Reading a minibinder interface on a CULT domain

A tryptophan set in a strand, close to a second tryptophan, is the most distinctive residue of this site. The target is a CULT domain-containing protein from unclassified Pseudomonadota, possibly just one domain of it, and the binder is a 64-residue helical miniprotein.

Target sequence: MFLGFTETQKQQKTSRLKQKKRKRLFCRFCGSRISDMRYLTSVDGGSPNRVFRNPNGDLYEIITLSDCEGLQDTSPPILEETWFPGYPWVVLHCSSCLTHLGWRWENPGRIPSLFYGLIRERLEEKEN

Starting binder: MRLRRLWESAGSSDPRVRRNARILELIEAGAKDLGFFRDPEKFEAFLEKVEDFLEENLQRAARR

The predicted pose of the binder on its target:
């Protein structure tokens, strides 16, 4: 009746869930700190992890986040062709290496009033 | 009509100007990744807005 595996399995499961929530996100190309999976957020009732297809047929996996750092605005707010109706977008590049990492959407009259969409393949996920 | 400002900025002795030129180059090269603009005229208008934005940021930073 002594089953160390059961206790270890429960601890590992809890630890994996905590690490999943605490996975940090870095620019894949330079290692700058960008965000954390704990900031993953749902927009318009959709998945916080969505796949988009560009006009050339390439697939891009985007994660939506409530908070980010280490990013530089590289455009003014633009409404044209927005993926999120009513939300202008701003292009974001890594402040250190200039890799295009995603966009910020902002509308003070809405909830959420601000969120980020980052290109998942351009990020490195690291556990604490 | 395209990136004349960009090429002239890339030759600048000011590293912040060269950084802006590099950003603009990366935006144009990544146009397919964005998927936001399929109309060449709209994409050119977007690039002009980006150039103006980066110039304004450079001017604000210079005042600090």
């Amino acid at each position: 009746m002594f089953l160390g595996f059961t206790e270890t399995q429960k601890q590992q499961k809890t630890s994996r869930l905590k690490q999943k929530k605490r996975k940090r996100l870095f620019c894949r190309f330079c290692g700058s700190r960008i965000s954390d999976m704990r900031y993953l957020t749902s927009v318009d009732g959709g998945s916080p992890n969505r796949v988009f297809r560009n006009p050339n047929g390439d697939l891009y996996e985007i994660i939506t986040l409530s908070d980010c750092e280490g990013l530089q605005d590289t455009s003014p707010p633009i409404l044209e062709e927005t993926w999120f109706p009513g939300y202008p977008w701003v292009v974001l590049h890594c402040s250190s290496c200039l890799t295009h990492l995603g966009w910020r959407w902002e509308n003070p009259g809405r909830i959420p009033s601000l969120f980020y969409g980052l290109i998942r393949e351009r990020l490195e996920e690291k556990e604490n | 009509m395209r990136l004349r400002r960009l090429w002239e900025s890339a030759g600048s002795s000011d590293p912040r100007v060269r950084r802006n030129a590099r950003i603009l180059e990366l935006i144009e090269a990544g146009a397919k990744d964005l998927g936001f603009f399929r109309d060449p005229e709209k994409f050119e208008a977007f690039l002009e807005k980006v150039e103006d934005f980066l110039e304004e940021n450079l001017q604000r930073a210079a005042r600090r």

All structures and binding outcomes here are computer predictions, not measurements. At the start, binder helix 2 lies along the target's Leu98, the following loop meets the target's Trp103 and Trp89, and helix 3 covers the target's Asp73 to Ile78. Each round makes replacements in the parent, the best design so far, and is judged against it.

Round 1. Arg19, in binder helix 2, hydrogen-bonds to the target's Gln72 and Ser95 backbone and rests against Leu98. What does methionine in place of Arg19 do? Result: The variant ranks lower, so the parent stays. No reliable binding arrangement emerges. Methionine keeps a long, flexible chain but cannot donate those hydrogen bonds, which probably explains the loss.

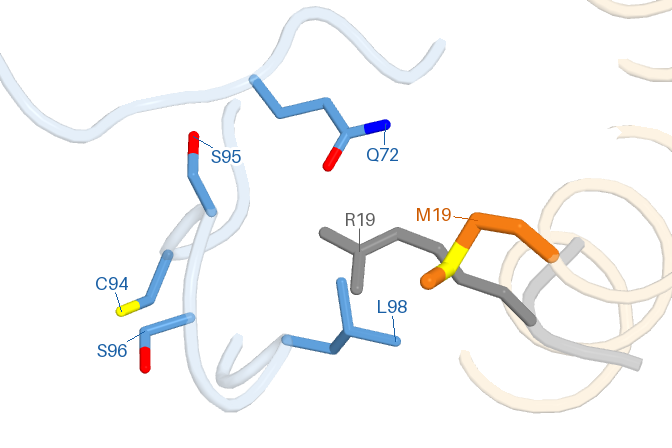
Methionine in place of Arg19 near target Gln72, Ser95 and Leu98, with the old side chain gray, the new one orange and the target's residues blue. These views use one predicted model apiece and draw its polar contacts as dashes; the text follows the consensus of the predictions, so the two can differ.

Round 2. In helix 2, the Lys32 backbone bonds to the target's Asn54, while Asp33 bonds to its Tyr60 and forms a salt bridge with Arg122. Lys49, in helix 3, grazes target Pro76. How do serine in place of Lys32 and tyrosine in place of both Asp33 and Lys49 fare? Result: They underperform badly in silico and are dropped. The binder's position becomes uncertain. Losing the aspartate's charge is a plausible cause, though no replacement is isolated.

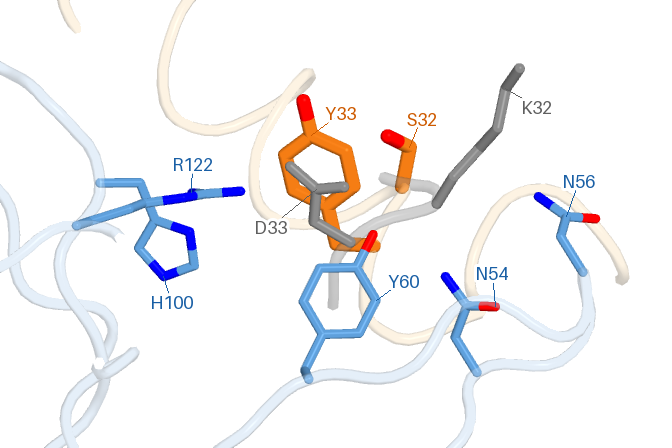
Tyrosine in place of Asp33 and serine in place of Lys32, overlaid on the parent's pose near target Asn54, Tyr60 and Arg122.

Round 3. Arg19 bonds to the target's Gln72 and Ser95, the loop's Leu34 leans on target Trp103, and Val50 in helix 3 meets target Ser75. What follows from leucine in place of Arg19, valine in place of Leu34 and alanine in place of Val50? Result: This combination ranks far lower, without a dependable pose, and is discarded. Arginine's hydrogen bonds are again forfeited, and the shorter side chains may add to the cost.

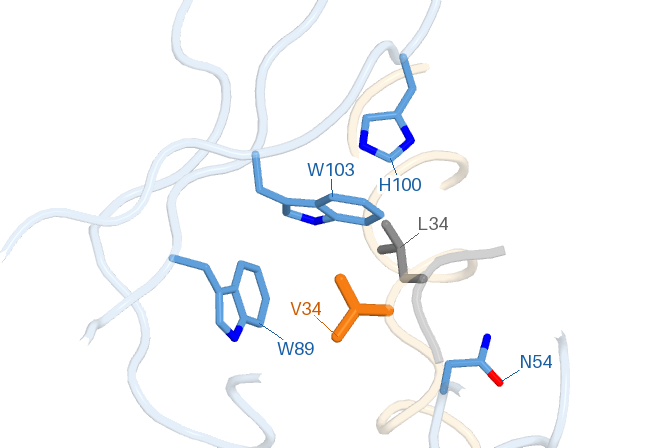
Valine in place of Leu34, with target Trp89, His100 and Trp103.

Round 4. Leu26, in helix 2, lies against the target's Leu98. How does valine in place of Leu26 compare? Result: It ranks far below the parent, which stands. The binder finds no convincing placement. Valine branches right beside the backbone and suits helices poorly, so its shape may matter more than its smaller size.

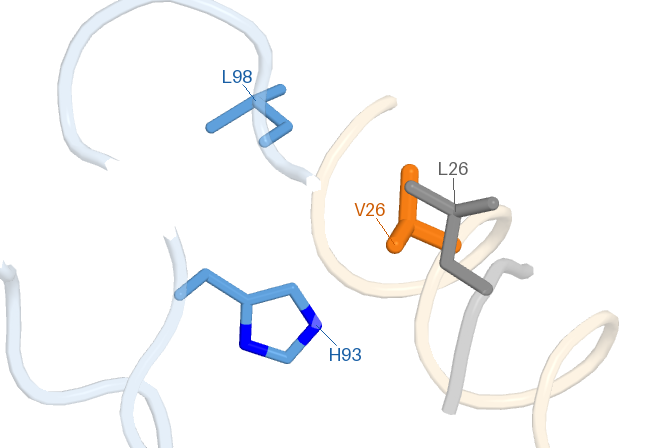
Valine in place of Leu26, beside target His93 and Leu98.

Round 5. Lys49, in helix 3, only brushes the target's Pro76. What is the effect of arginine in place of Lys49? Result: The variant outperforms the parent in silico and takes over. Arg49 hydrogen-bonds to the target's Pro77 backbone and lies against Ile78, probably helped by its longer reach and broad polar tip. Elsewhere, binder Asp33 gains a backbone bond to target Asn54 but sits near the like-charged Asp58.

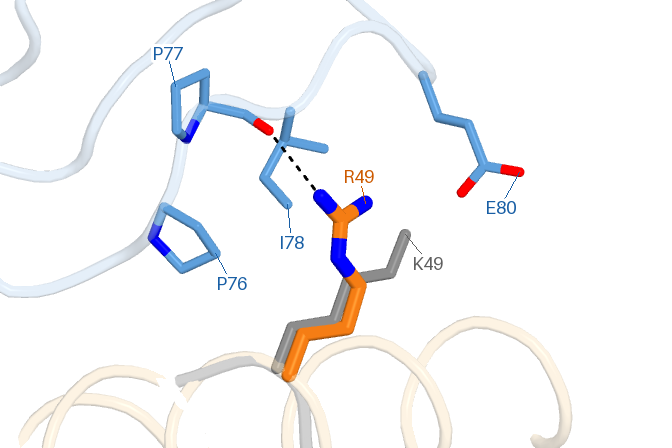
Arginine in place of Lys49, with target Pro76, Pro77, Ile78 and Glu80.

Round 6. Leu26 contacts the target's Leu98, and Arg38 in the binder loop skims target Pro55. What happens with alanine in place of Leu26 and aspartate in place of Arg38? Result: The pair ranks higher, and both are carried forward. The new residues make only faint contact, Ala26 with target His93 and Leu98, and Asp38 with target Asn56. Binder Lys32 gains a backbone bond to target Asn54 and a salt bridge to Asp58, whose close approach to binder Asp33 disappears. Binder Ile23 reaches target Gln72, while binder Arg19 and Ile27 lose target Leu98 and His93, respectively. Helix-friendly alanine may let the helix resettle where valine does not, but the credit could belong to Asp38.

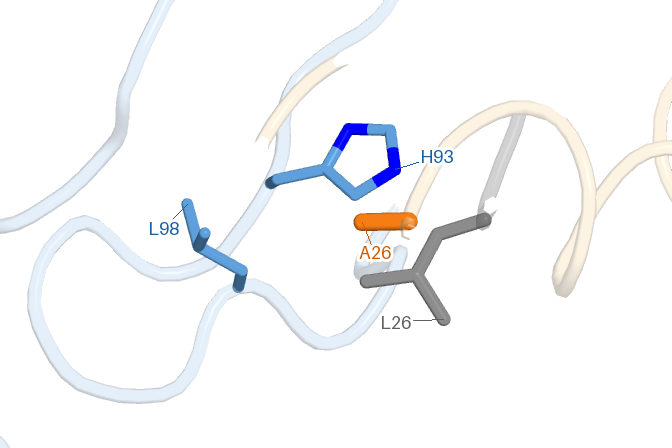
Alanine in place of Leu26, beside target His93 and Leu98.

Round 7. Arg22, in helix 2, rests on the target's Leu98. How does isoleucine in place of Arg22 perform? Result: It underperforms by a wide margin and is set aside, with no trustworthy pose. Arginine can lay its stem on a leucine while keeping its charge in water; the shorter, branched isoleucine may fit neither that spot nor the helix.

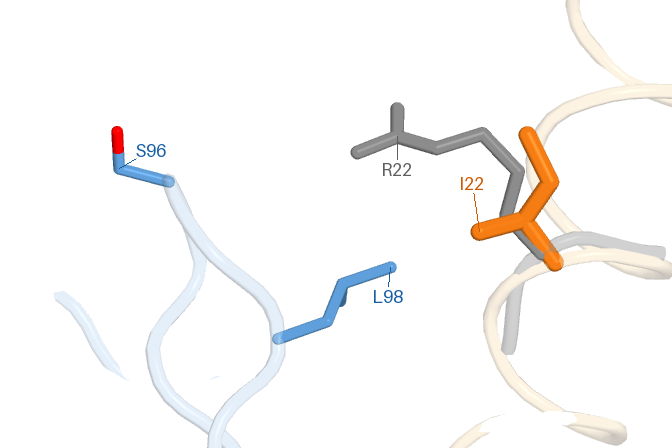
Isoleucine in place of Arg22, overlaid on the parent's pose near target Ser96 and Leu98.

Round 8. Asp33 now bonds to the target's Asn54, Tyr60 and His100 and pairs with Arg122, while the loop's Phe37 grazes target Asn56. What comes of proline in place of Asp33 and leucine in place of Phe37? Result: The design ranks far lower, leaving the parent unchanged. Its docking is unresolved. Proline has neither a carboxylate nor a backbone NH, making it the likelier culprit.

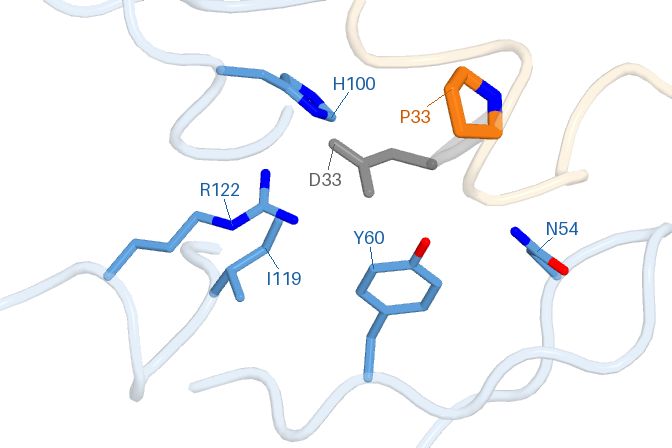
Proline in place of Asp33, overlaid on the parent's pose near target Tyr60, His100 and Arg122.

Round 9. Phe53, in helix 3, covers the target's Asp73, Thr74, Ser75 and Pro76. What does tyrosine in place of Phe53 bring? Result: A lower rank, so phenylalanine stays. Tyr53 keeps the stretch from target Thr74 to Pro76 but loses Asp73, and binder Arg49 picks up contact with target Ile78. The added hydroxyl finds no bonding partner on the target and may nudge the ring aside.

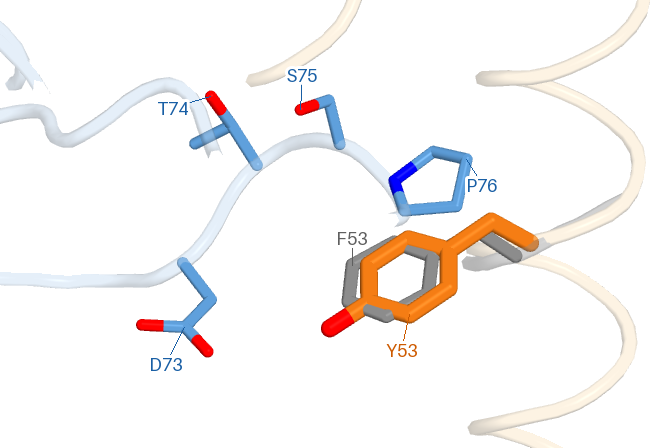
Tyrosine in place of Phe53, against target Asp73 to Pro76.

Round 10. With the same ring spanning the target's Asp73 to Pro76, how does isoleucine in place of Phe53 do? Result: It underperforms heavily in silico and is not kept. No firm placement is predicted. Isoleucine is hydrophobic too, but presumably lacks the flat face needed to cover this stretch.

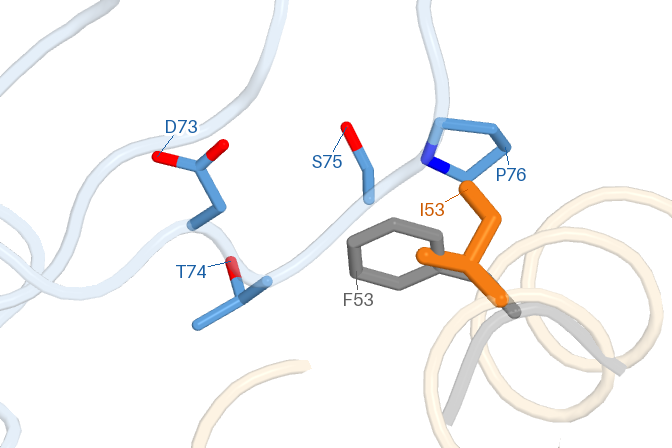
Isoleucine in place of Phe53, overlaid on the parent's pose at target Asp73 to Pro76.

Round 11. Lys32 pairs with the target's Asp58 and bonds through its backbone to Asn54; Leu34 sits against target Val91 and Trp103. What do glutamate in place of Lys32 and tyrosine in place of Leu34 do? Result: Together they rank far lower and are dropped. Glu32 only skims target Asn54 and Tyr60. Tyr34 settles among target Thr82, Trp83, Trp89 and Trp103, bonding to the Trp83 backbone. Repulsion between Glu32 and target Asp58 may outweigh those contacts, though the two replacements cannot be separated.

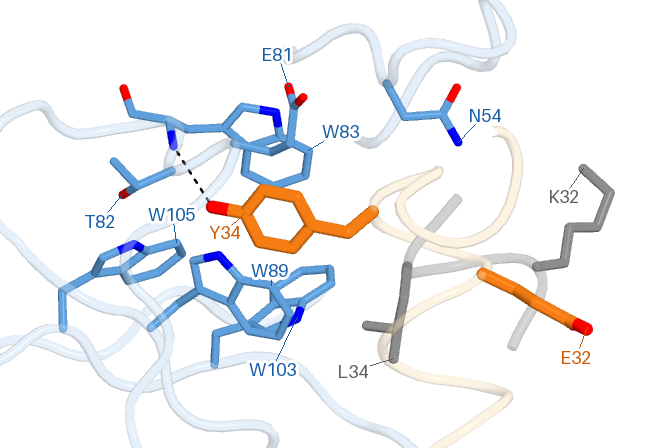
Tyrosine in place of Leu34 and glutamate in place of Lys32, with target Asn54, Trp83, Trp89 and Trp103.

Round 12. Leu34 lies against the target's Val91 and Trp103. How does arginine in place of Leu34 fare? Result: The parent ranks far higher and is retained. The variant has no credible pose, perhaps because burying a charge in this largely nonpolar spot is costly.

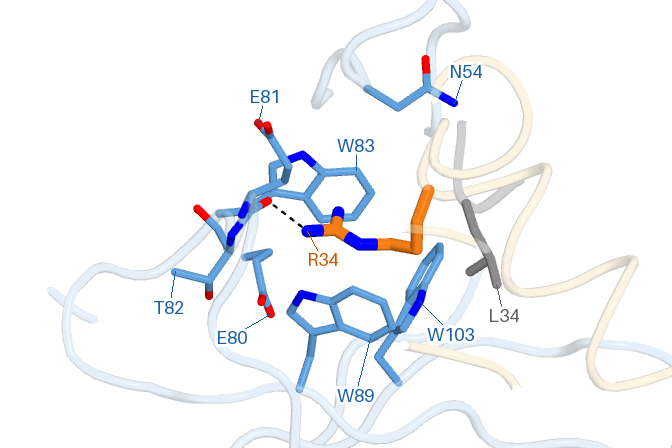
Arginine in place of Leu34, near target Trp83, Trp89 and Trp103.

Round 13. Ile27 in helix 2 meets the target's Thr74, Asp33 engages target Tyr60, His100 and Arg122, and Asp38 brushes target Asn56. What about serine in place of Ile27, with leucine in place of both Asp33 and Asp38? Result: The variant underperforms sharply, cannot be placed reliably and is discarded. Leucine resembles aspartate in shape but lacks its polar chemistry, a likely liability at position 33; serine's loss of bulk may also count.

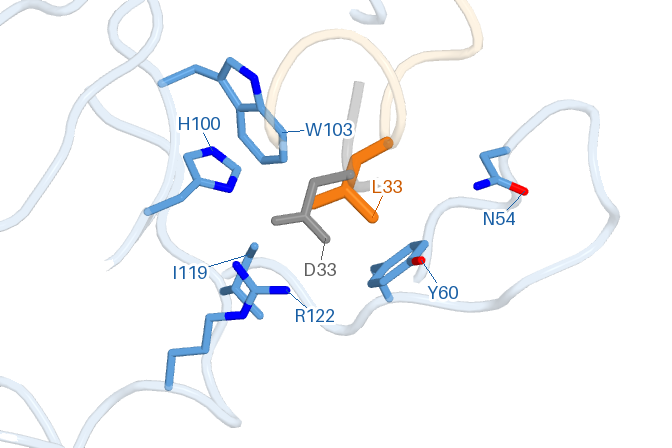
Leucine in place of Asp33, with target Tyr60, His100 and Arg122.

Round 14. In the binder loop, Leu34 touches the target's Val91 and Trp103, and Gly35 lightly meets target Asn54 to Asn56. What follows from proline in place of both Leu34 and Gly35? Result: The design ranks far lower and is not adopted. Pro34 contacts target Tyr60, Trp83 and Trp103, bonding through its backbone to the last, and Pro35 meets target Glu81, Trp89 and Trp103. Binder Phe37 and Phe46 gain contacts, but binder Ile23 leaves target Gln72, and the links from binder Lys32 to target Asp58 and binder Asp33 to target Asn54 vanish. Consecutive prolines may overconstrain the loop.

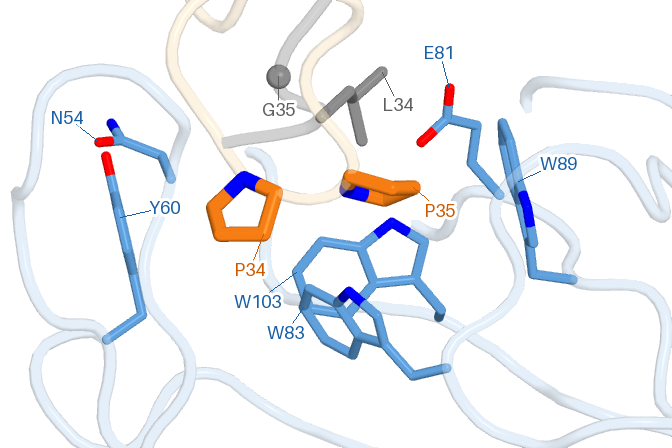
Proline in place of Leu34 and Gly35, with the old binder overlaid on the new pose near target Tyr60, Trp89 and Trp103.

Round 15. Phe53 still shields the target's Asp73 to Pro76. What is the effect of lysine in place of Phe53? Result: It ranks far below the parent and is dropped, its pose uncertain. Although target Asp73 offers an opposite charge, a thin, flexible chain seems a poor substitute for the ring.

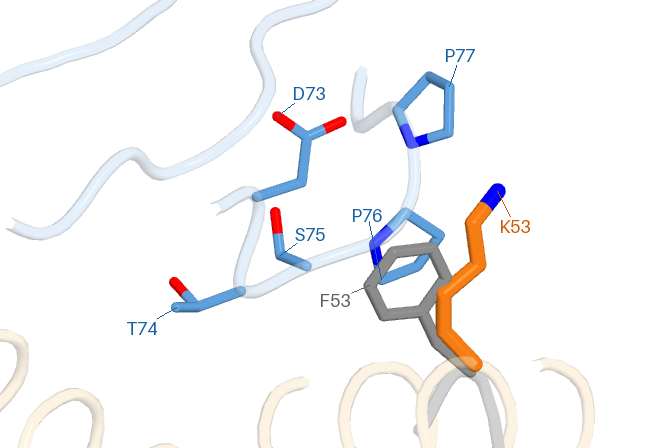
Lysine in place of Phe53, overlaid on the parent's pose at target Asp73 to Pro77.

Round 16. Ser9, in helix 1, has no lasting target contact; Leu34 touches target Val91 and Trp103, and Gly35 skims target Asn54 to Asn56. How do leucine in place of Ser9, tyrosine in place of Leu34 and proline in place of Gly35 fare? Result: They outperform the parent in silico, and all are kept. Leu9 makes no steady contact either. Tyr34 rests against target Val91 and His100, and Pro35 against target Glu81 and Trp89. Binder Ile27 moves from target Thr74 to His93, and binder Phe36 and Phe37 gain target Glu80 and Asn56, respectively. Binder Ile23 loses target Gln72, and binder Lys32 its salt bridge. A single proline may shape the loop to seat the tyrosine differently than in round 11, but no replacement earns sole credit.

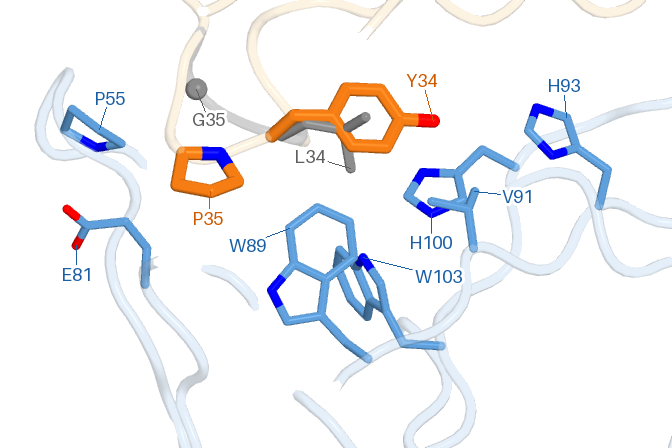
Tyrosine in place of Leu34 and proline in place of Gly35, with target Glu81, Trp89, Val91 and His100.

The round 16 design is the best overall, ranking far higher than the start with a confidently predicted interface. It carries Leu9, Ala26, Tyr34, Pro35, Asp38 and Arg49.

Final binder: MRLRRLWELAGSSDPRVRRNARILEAIEAGAKDYPFFDDPEKFEAFLERVEDFLEENLQRAARR

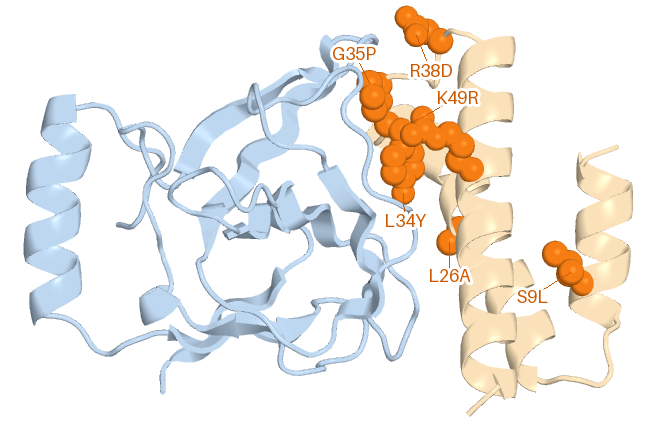
The whole final complex, with the target pale blue, the binder pale orange and side chains that differ from the start as orange spheres.

What does this target want? Along helix 2, the predictions favor arginine at binder position 19 for the target's Gln72 and Ser95, with Arg22 and Ile23 over target Leu98 and Ile27 against target His93. Position 26 can be small. They favor aspartate at 33 for target Tyr60, His100 and Arg122, though it is never replaced alone.

In the binder loop, they favor uncharged rings: Tyr34 and Pro35 together, followed by Phe36, over the surface around target Val91 and Trp89. In helix 3, Phe46 meets that same surface, Arg49 finally forms a salt bridge with target Glu80, and position 53 does best with phenylalanine across target Asp73 to Pro76.

The predictions disfavor methionine at 19, isoleucine at 22, valine at 26, arginine at 34, and tyrosine, isoleucine or lysine at 53. On evidence from combined replacements only, they also argue against glutamate at 32, losing the carboxylate at 33, and consecutive prolines at 34 and 35.